Interviewer: What surface of the target does this nanobody cover?

Designer: A helical stretch of a YciI family protein from an unclassified Sphingobium, plus a neighbouring strand and loop. Every structure and binding effect here is computed, not measured.

Interviewer: The target is: MFIVSLHYIVDLPTVDSHMDAHVAWLKAGLADGWLLVAGRKVPRDGGILIARGVKADIEAKVATDPFVLNGVAEVTLTQFNPSFVADGLEFLKT

The starting nanobody, numbered sequentially rather than by an antibody scheme, is: EVQLVESGGGLVQAGGSLRLSCVASGIMLDDDVYAWYRQPPGNERDWVATIDDDGTSYADSVKGRFTVSRDNAKNTLYLQMNSLEPEDTATYYCWDFDRDIWGQGTLVTVSS

Computed backbone of the complex, before any changes:
């Protein structure tokens, strides 16, 4: 699994002008099944995605994010194994 | 059920003013990011203004003319629109970014 950390590298007005396109991209990723969770950081300096798949595929999908394509955010990708999961989340271990 | 409901749209002459309201129900207004968008007839939806705990931001096309605010006691977001132009004609939507909830929209028509 992957933690995808987005860090904003432009001002918030510029972020907000691209936000609608970014959310449409998030919804497509959720519907496609590779994206599991997305949320805004607190304080508001970026976002966090939780993703499942092969590293090369996740890197390719993240490269299509409107925030990446328009230079809004930098990406840090962290891979981890979901060795321990709560009840109801056992599907993450497959 | 969580809902956002816009009101206050209508027909106004160029140079006029309107105040739009966005009433939240099923939630309390909190530290979420809230935004106003507009969709001109036959065009894509455009960002107008954002409000969060740290302040407000505006698209260049509305800066100095529009003001976003909130009244937590009334559970309402506002968009004050001054010096309206025909190019401001659109359906205006409020959006809770963190919950991904849109209102149904309110139509603003600015006549020349």
């Amino acid at each position: 699994m992957f933690i995808v950390s987005l860090h904003y590298i432009v001002d918030l007005p510029t972020v907000d002008s691209h936000m609608d396109a970014h959310v449409a991209w998030l919804k497509a990723g959720l519907a496609d099944g590779w994206l599991l969770v997305a949320g805004r950081k607190v304080p508001r300096d970026g976002g966090i995605l939780i993703a499942r798949g092969v590293k090369a595929d996740i890197e390719a999908k993240v490269a299509t994010d409107p925030f990446v394509l328009n230079g809004v955010a930098e990406v840090t990708l962290t891979q981890f194994n979901p060795s321990f999961v709560a009840d109801g989340l056992e599907f993450l271990k497959t | 059920e969580v809902q956002l409901v816009e009101s206050g749209g209508g027909l106004v002459q160029a140079g006029g003013s309107l105040r739009l309201s966005c009433v939240a129900s099923g939630i309390m207004l909190d530290d979420d990011v809230y935004a106003w968008y507009r969709q001109p007839p036959g065009n894509e939806r455009d960002w107008v203004a954002t409000i969060d705990d740290d302040g407000t931001s505006y698209a260049d096309s509305v800066k100095g003319r529009f003001t976003v605010s909130r009244d937590n006691a009334k559970n309402t977001l506002y968009l004050q629109m001054n010096s309206l132009e025909p190019e401001d004609t659109a359906t205006y939507y409020c959006w809770d970014f963190d919950r991904d909830i849109w209102g149904q929209g309110t139509l603003v028509t600015v006549s020349s």

How do they meet?

Designer: The target offers acidic D16 and D20, nonpolar P13, M19 and V23, and basic K27, R40 and R44. The binder covers these with its three CDR loops and framework residues Y37, R45 and W47.

Interviewer: I can only budget for better binders. Does D31→N, S57→G, D98→Y and D100→T qualify?

Designer: No, predicted binding falls sharply, and the complex has no reliable placement. The binder gives up the acids that paired with target R40 and K27, plus the serine hydroxyl that bonded to target D16. Any of these could matter.

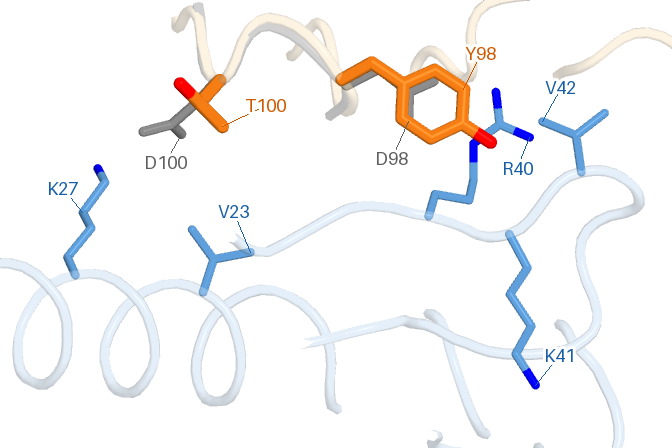
D98→Y and D100→T overlaid on the earlier pose near target K27 and R40, with old side chains gray, new ones orange and target residues blue. Dashes in these pictures mark polar contacts in a single prediction; the description keeps to bonds found in a majority of the models.

Interviewer: What's the verdict on T50→I, S57→D, W95→F and D98→P?

Designer: Very unfavourable in the prediction, which finds no convincing pose. Binder T50 and S57 both hydrogen-bonded to target D16; isoleucine cannot, and aspartate would probably repel it. The design also shrinks the ring on target M19 and V23 and removes a salt bridge to R40.

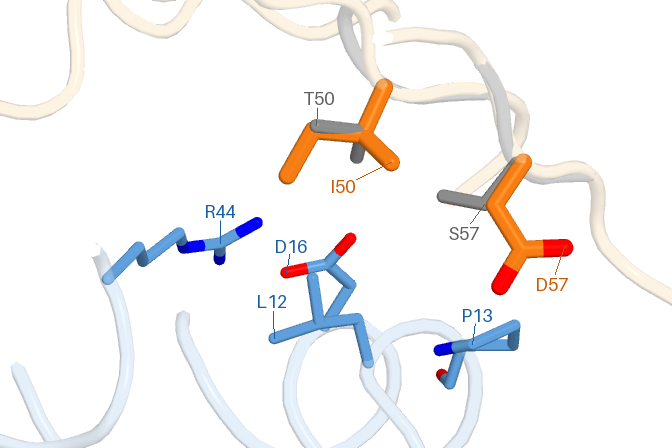
T50→I and S57→D overlaid on the earlier pose near target P13 and D16.

Interviewer: Could V33→Y with F97→Y boost affinity?

Designer: Yes, it likely does, and this becomes the current lead. In CDR1, valine touched only target R40 and R44. Tyrosine keeps those, reaches M19 and hydrogen-bonds to D16, while binder T50 and Y37 lose their bonds to that aspartate. A ring tipped with a hydroxyl seems to suit this mixed surface. In CDR3, Y97 covers target M19, V23 and R40 as phenylalanine did, and its share of the gain is unknown.

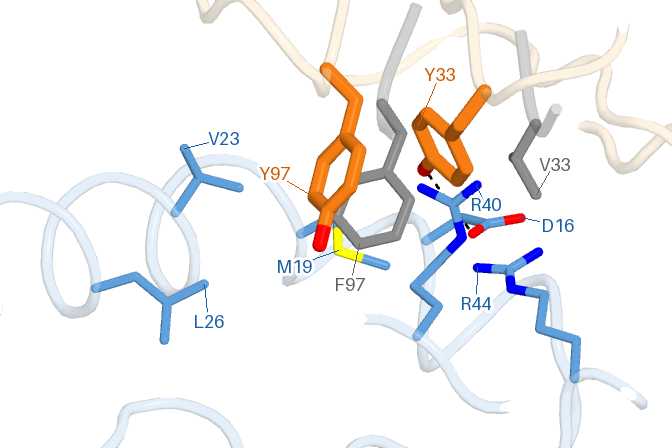
V33→Y and F97→Y among target D16, M19, V23, R40 and R44.

Interviewer: Do D54→E and R99→N improve complementarity?

Designer: Yes, modelled binding improves, and both join the lead. In CDR2, aspartate only grazed target R44. The longer glutamate lies against it and hydrogen-bonds to its backbone. Binder position 99 makes no lasting contact either way, so reach at 54 is the likelier explanation.

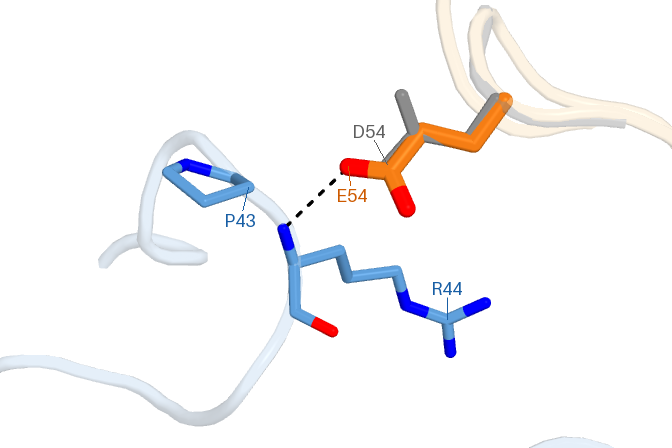
D54→E beside target P43 and R44.

Interviewer: Is binding lost with Y33→A and Y58→M?

Designer: Yes, predicted binding declines steeply. Alanine merely brushes target R40, abandoning the tyrosine's contacts with D16, M19 and R44, and binder E54 lets go of R44 too. Either residue at binder position 58 hardly meets target P13, so I suspect the missing ring.

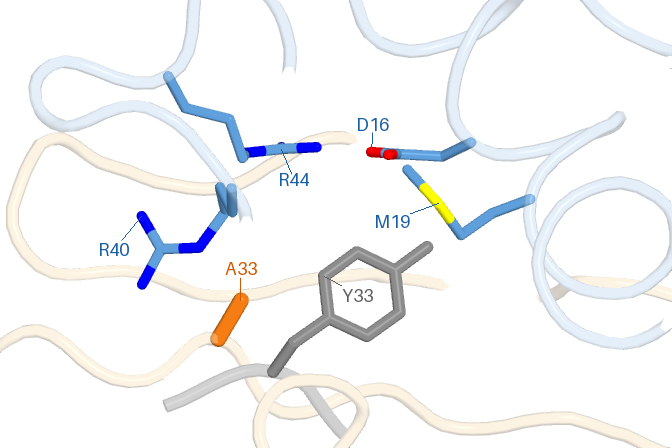
Y33→A facing target D16, M19, R40 and R44.

Interviewer: Do Y33→V and D52→L earn a place in my budget?

Designer: They don't; computed binding drops far below the current lead's. Valine retains only target R40, and uncharged leucine cannot keep the salt bridge from binder D52 to target R44. With binder E54 also detaching, that loop is left largely unheld.

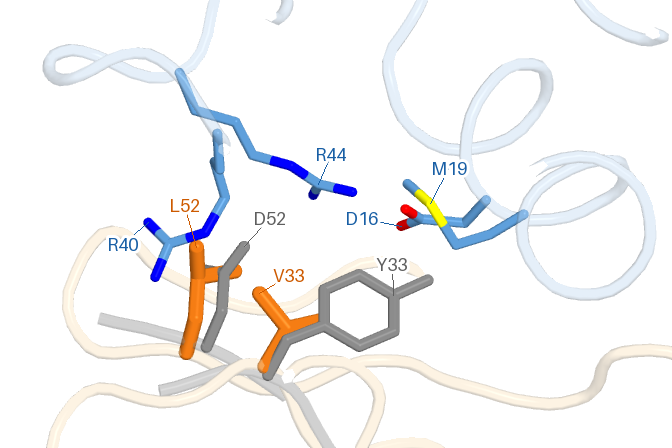
Y33→V and D52→L near target D16, M19, R40 and R44.

Interviewer: How do you judge M28→I, Y34→L, S57→T and Y58→M?

Designer: Favourably: predicted binding improves, and the new lead carries all four. Threonine keeps serine's hydrogen bond to target D16 and contact with P13, and adds L12, plausibly through its extra methyl. Binder positions 28 and 34 make no consistent contact and 58 stays marginal, though indirect effects remain possible.

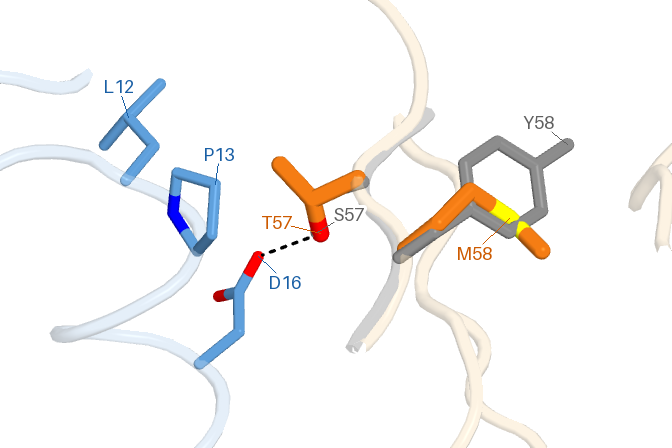
S57→T and Y58→M beside target L12, P13 and D16.

Interviewer: Might Y33→G, D52→N, Y97→E and D100→E strengthen binding?

Designer: No, they likely weaken it greatly, and the binder has no dependable position. Both tyrosines that covered target M19 and R40 are gone, as is the charge at binder 52 that paired with target R44. The longer acid at 100 can't be judged amid those losses.

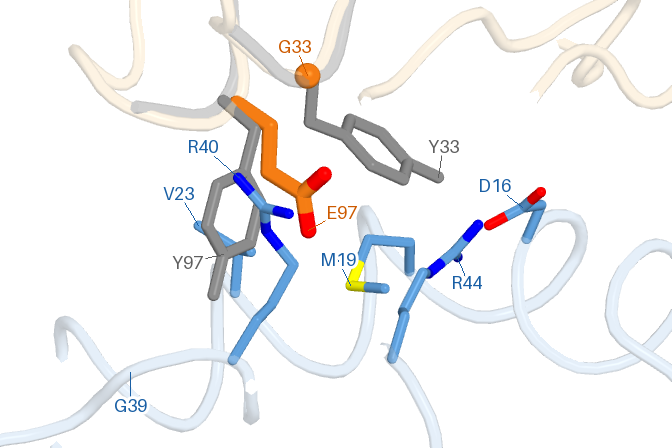
Y97→E and Y33→G overlaid on the earlier pose near target D16, M19, V23 and R40.

Interviewer: Do Y33→R and D100→T make a better fit?

Designer: No, predicted binding is much worse, with the docking uncertain. Arginine might pair with target D16, but the tyrosine's site is flanked by target R40 and R44, which could repel it. Threonine also forfeits the salt bridge to target K27.

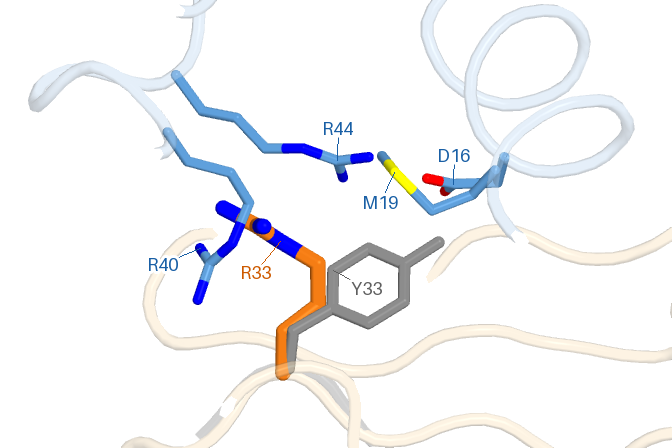
Y33→R overlaid on the earlier pose among target D16, M19, R40 and R44.

Interviewer: Do T57→A and Y97→E cost any binding?

Designer: Yes, a great deal in the prediction. Glutamate gains a salt bridge to target R40 and still touches V23, but leaves M19. Alanine keeps target P13 while losing L12 and the bond to D16. The new charge pair apparently can't repay those losses.

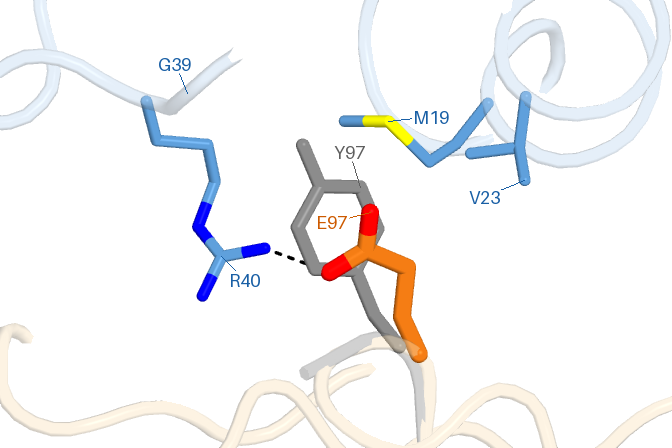
Y97→E near target M19, V23 and R40.

Interviewer: Is T50→E with Y97→F worth paying for?

Designer: No, expected binding plunges, and no clear pose emerges. Binder T50 rested against target D16, so glutamate would bring two acids together. Phenylalanine covered the same target residues as Y97 in the starting design, so I suspect the charge more.

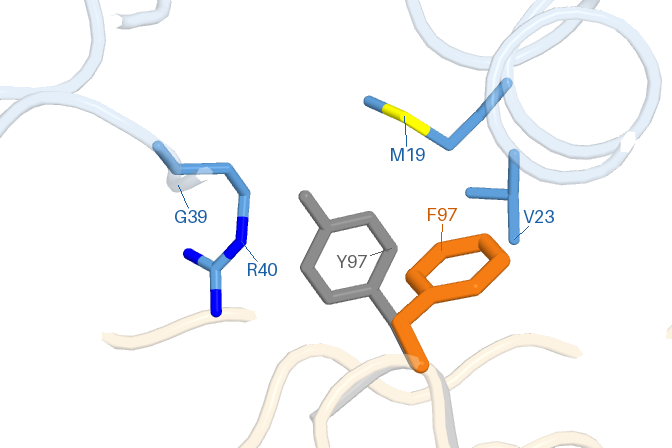
Y97→F overlaid on the earlier pose near target M19, V23 and R40.

Interviewer: What's your verdict on E54→D and T57→R?

Designer: Unfavourable, with weaker predicted binding. Arginine keeps target L12 and P13 and forms a salt bridge to D16, but sits close to the like charge of R44. The shorter aspartate loses glutamate's hold on target P43 and R44. Either could outweigh the new bridge.

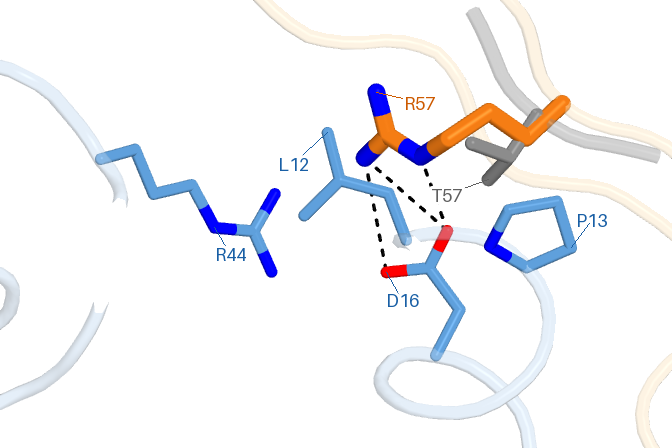
T57→R among target L12, P13, D16 and R44.

Interviewer: Could Y33→V, D52→E, T57→S and Y97→F raise affinity?

Designer: No, it likely falls a long way. Binder E52 preserves the salt bridge to target R44, but valine loses D16 and M19, serine loses L12 and D16, and phenylalanine slips off V23. Binder E54 leaves the target loop as well.

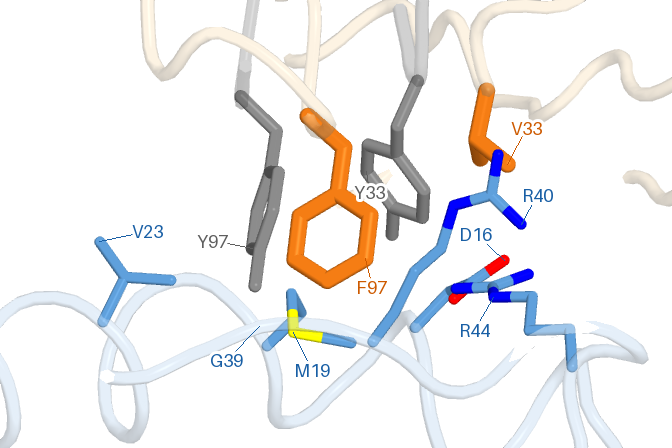
Y97→F and Y33→V near target D16, M19, V23, R40 and R44.

Interviewer: Is the interface better matched with L29→I, Y33→V, T57→S and Y97→L?

Designer: No, modelled binding worsens. Valine again misses target D16 and M19, leucine holds only M19, and serine keeps its D16 bond but loses L12. Binder position 29 stays off the interface. The drop is smaller than in the previous design, which the contacts don't clearly explain.

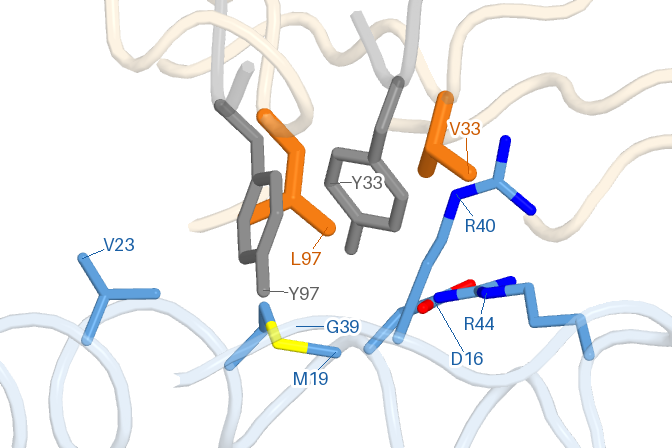
Y33→V and Y97→L near target D16, M19, V23 and R40.

Interviewer: Does binding suffer with Y33→D, T50→S, T57→V and W95→F?

Designer: Yes, severely by prediction, with no trustworthy arrangement. Aspartate puts an acid where tyrosine bonded to target D16, serine trims a side chain resting on it, and valine removes another hydroxyl partner. Phenylalanine also offers less surface than tryptophan to target M19, D20 and V23.

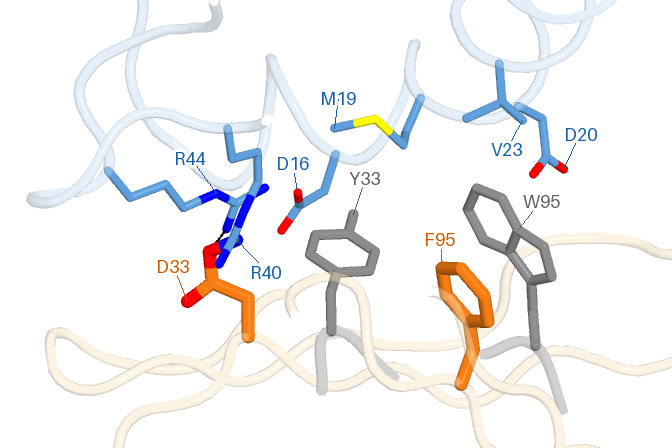
Y33→D and W95→F near target D16, M19, D20 and V23.

Interviewer: Would T50→N, E54→Y, M58→R and D100→Y make my budget?

Designer: No, computed binding is far weaker and the pose unresolved. Tyrosines replace the acids that held target R44 and K27, which may be the main cost. The substitutions facing target D16 and P13 can't be assessed separately.

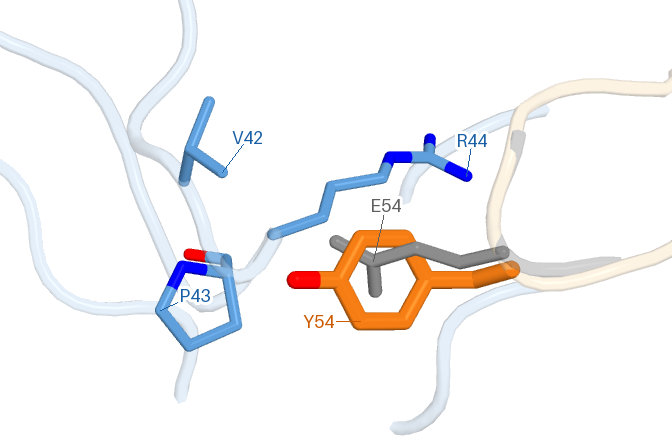
E54→Y overlaid on the earlier pose beside target P43 and R44.

Interviewer: And the verdict on Y33→V, T57→S, Y97→F and N99→R?

Designer: Strongly unfavourable, as predicted. All four restore starting residues. Phenylalanine keeps the tyrosine's partners, and arginine makes no lasting contact. Valine loses target D16 and M19, while serine loses L12 and D16. Binder E54 again leaves the loop, as in every posed design that shrinks Y33, suggesting the tyrosine helps position it.

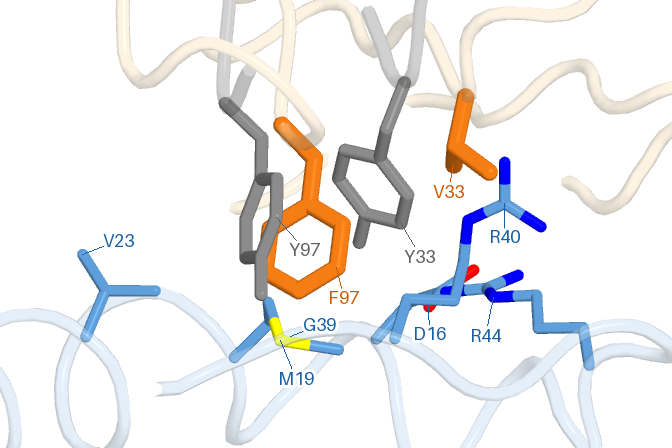
Y33→V and Y97→F among target D16, M19, V23, R40 and R44.

Interviewer: Could Y33→W, E54→V, M58→A and W95→K tighten binding?

Designer: No, they likely loosen it greatly. Tryptophan covers target M19 and R40 but misses D16 and R44, so bulk alone seems insufficient. Valine leaves the target loop, and alanine stays marginal. Lysine gives up the packing on target M19, D20 and V23 and approaches positively charged K27.

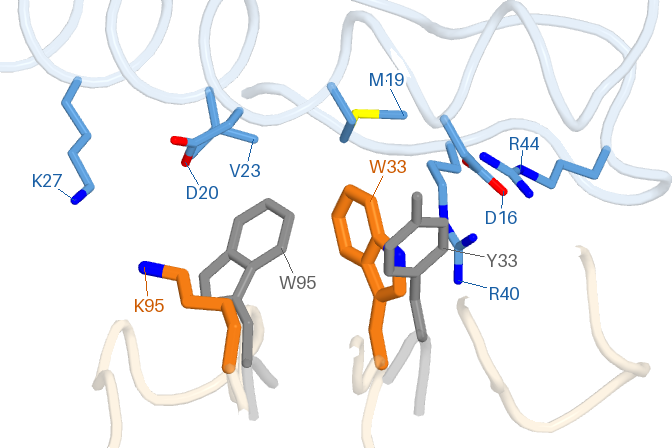
Y33→W and W95→K near target D16, M19, V23, K27 and R40.

Interviewer: Which design comes out best?

Designer: The current lead, carrying M28→I, V33→Y, Y34→L, D54→E, S57→T, Y58→M, F97→Y and R99→N. It has a confident modelled interface and is predicted to bind far better than the start.

Its sequence is: EVQLVESGGGLVQAGGSLRLSCVASGIILDDDYLAWYRQPPGNERDWVATIDDEGTTMADSVKGRFTVSRDNAKNTLYLQMNSLEPEDTATYYCWDYDNDIWGQGTLVTVSS

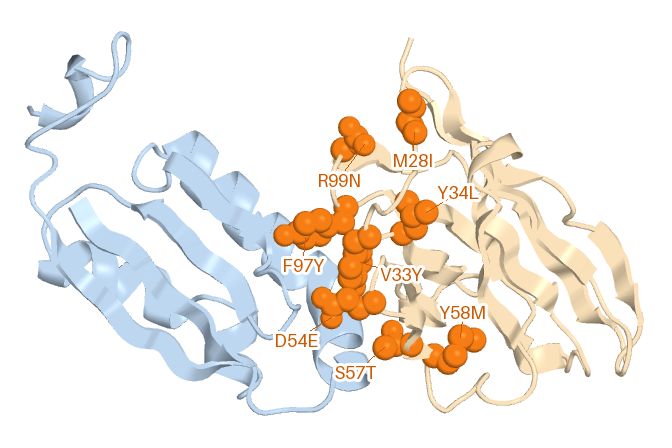
The final complex, with the target pale blue, the binder pale orange and side chains that differ from the start as orange spheres.

Interviewer: So what does this target want from a binder?

Designer: The predictions favor aromatic cover over target M19 and V23 from binder W95 and Y97, with Y33 spanning M19, R40 and R44 while bonding to D16. Around target D16 they favor small hydroxyl side chains, binder T50 and T57, the latter also reaching L12 and P13. Acids meet the basic residues: binder D52 and the longer E54 at target R44, D98 at R40 and D100 at K27. In the framework, never varied at these positions, binder W47 covers target P13, D16 and S17, while Y37 and R45 meet D20.

Substitutions came in groups, so individual roles are inferred. Still, the predictions argue against replacing Y33, trading aromatic packing for charge, removing those acids, or putting acids beside target D16 and bases beside K27, R40 or R44.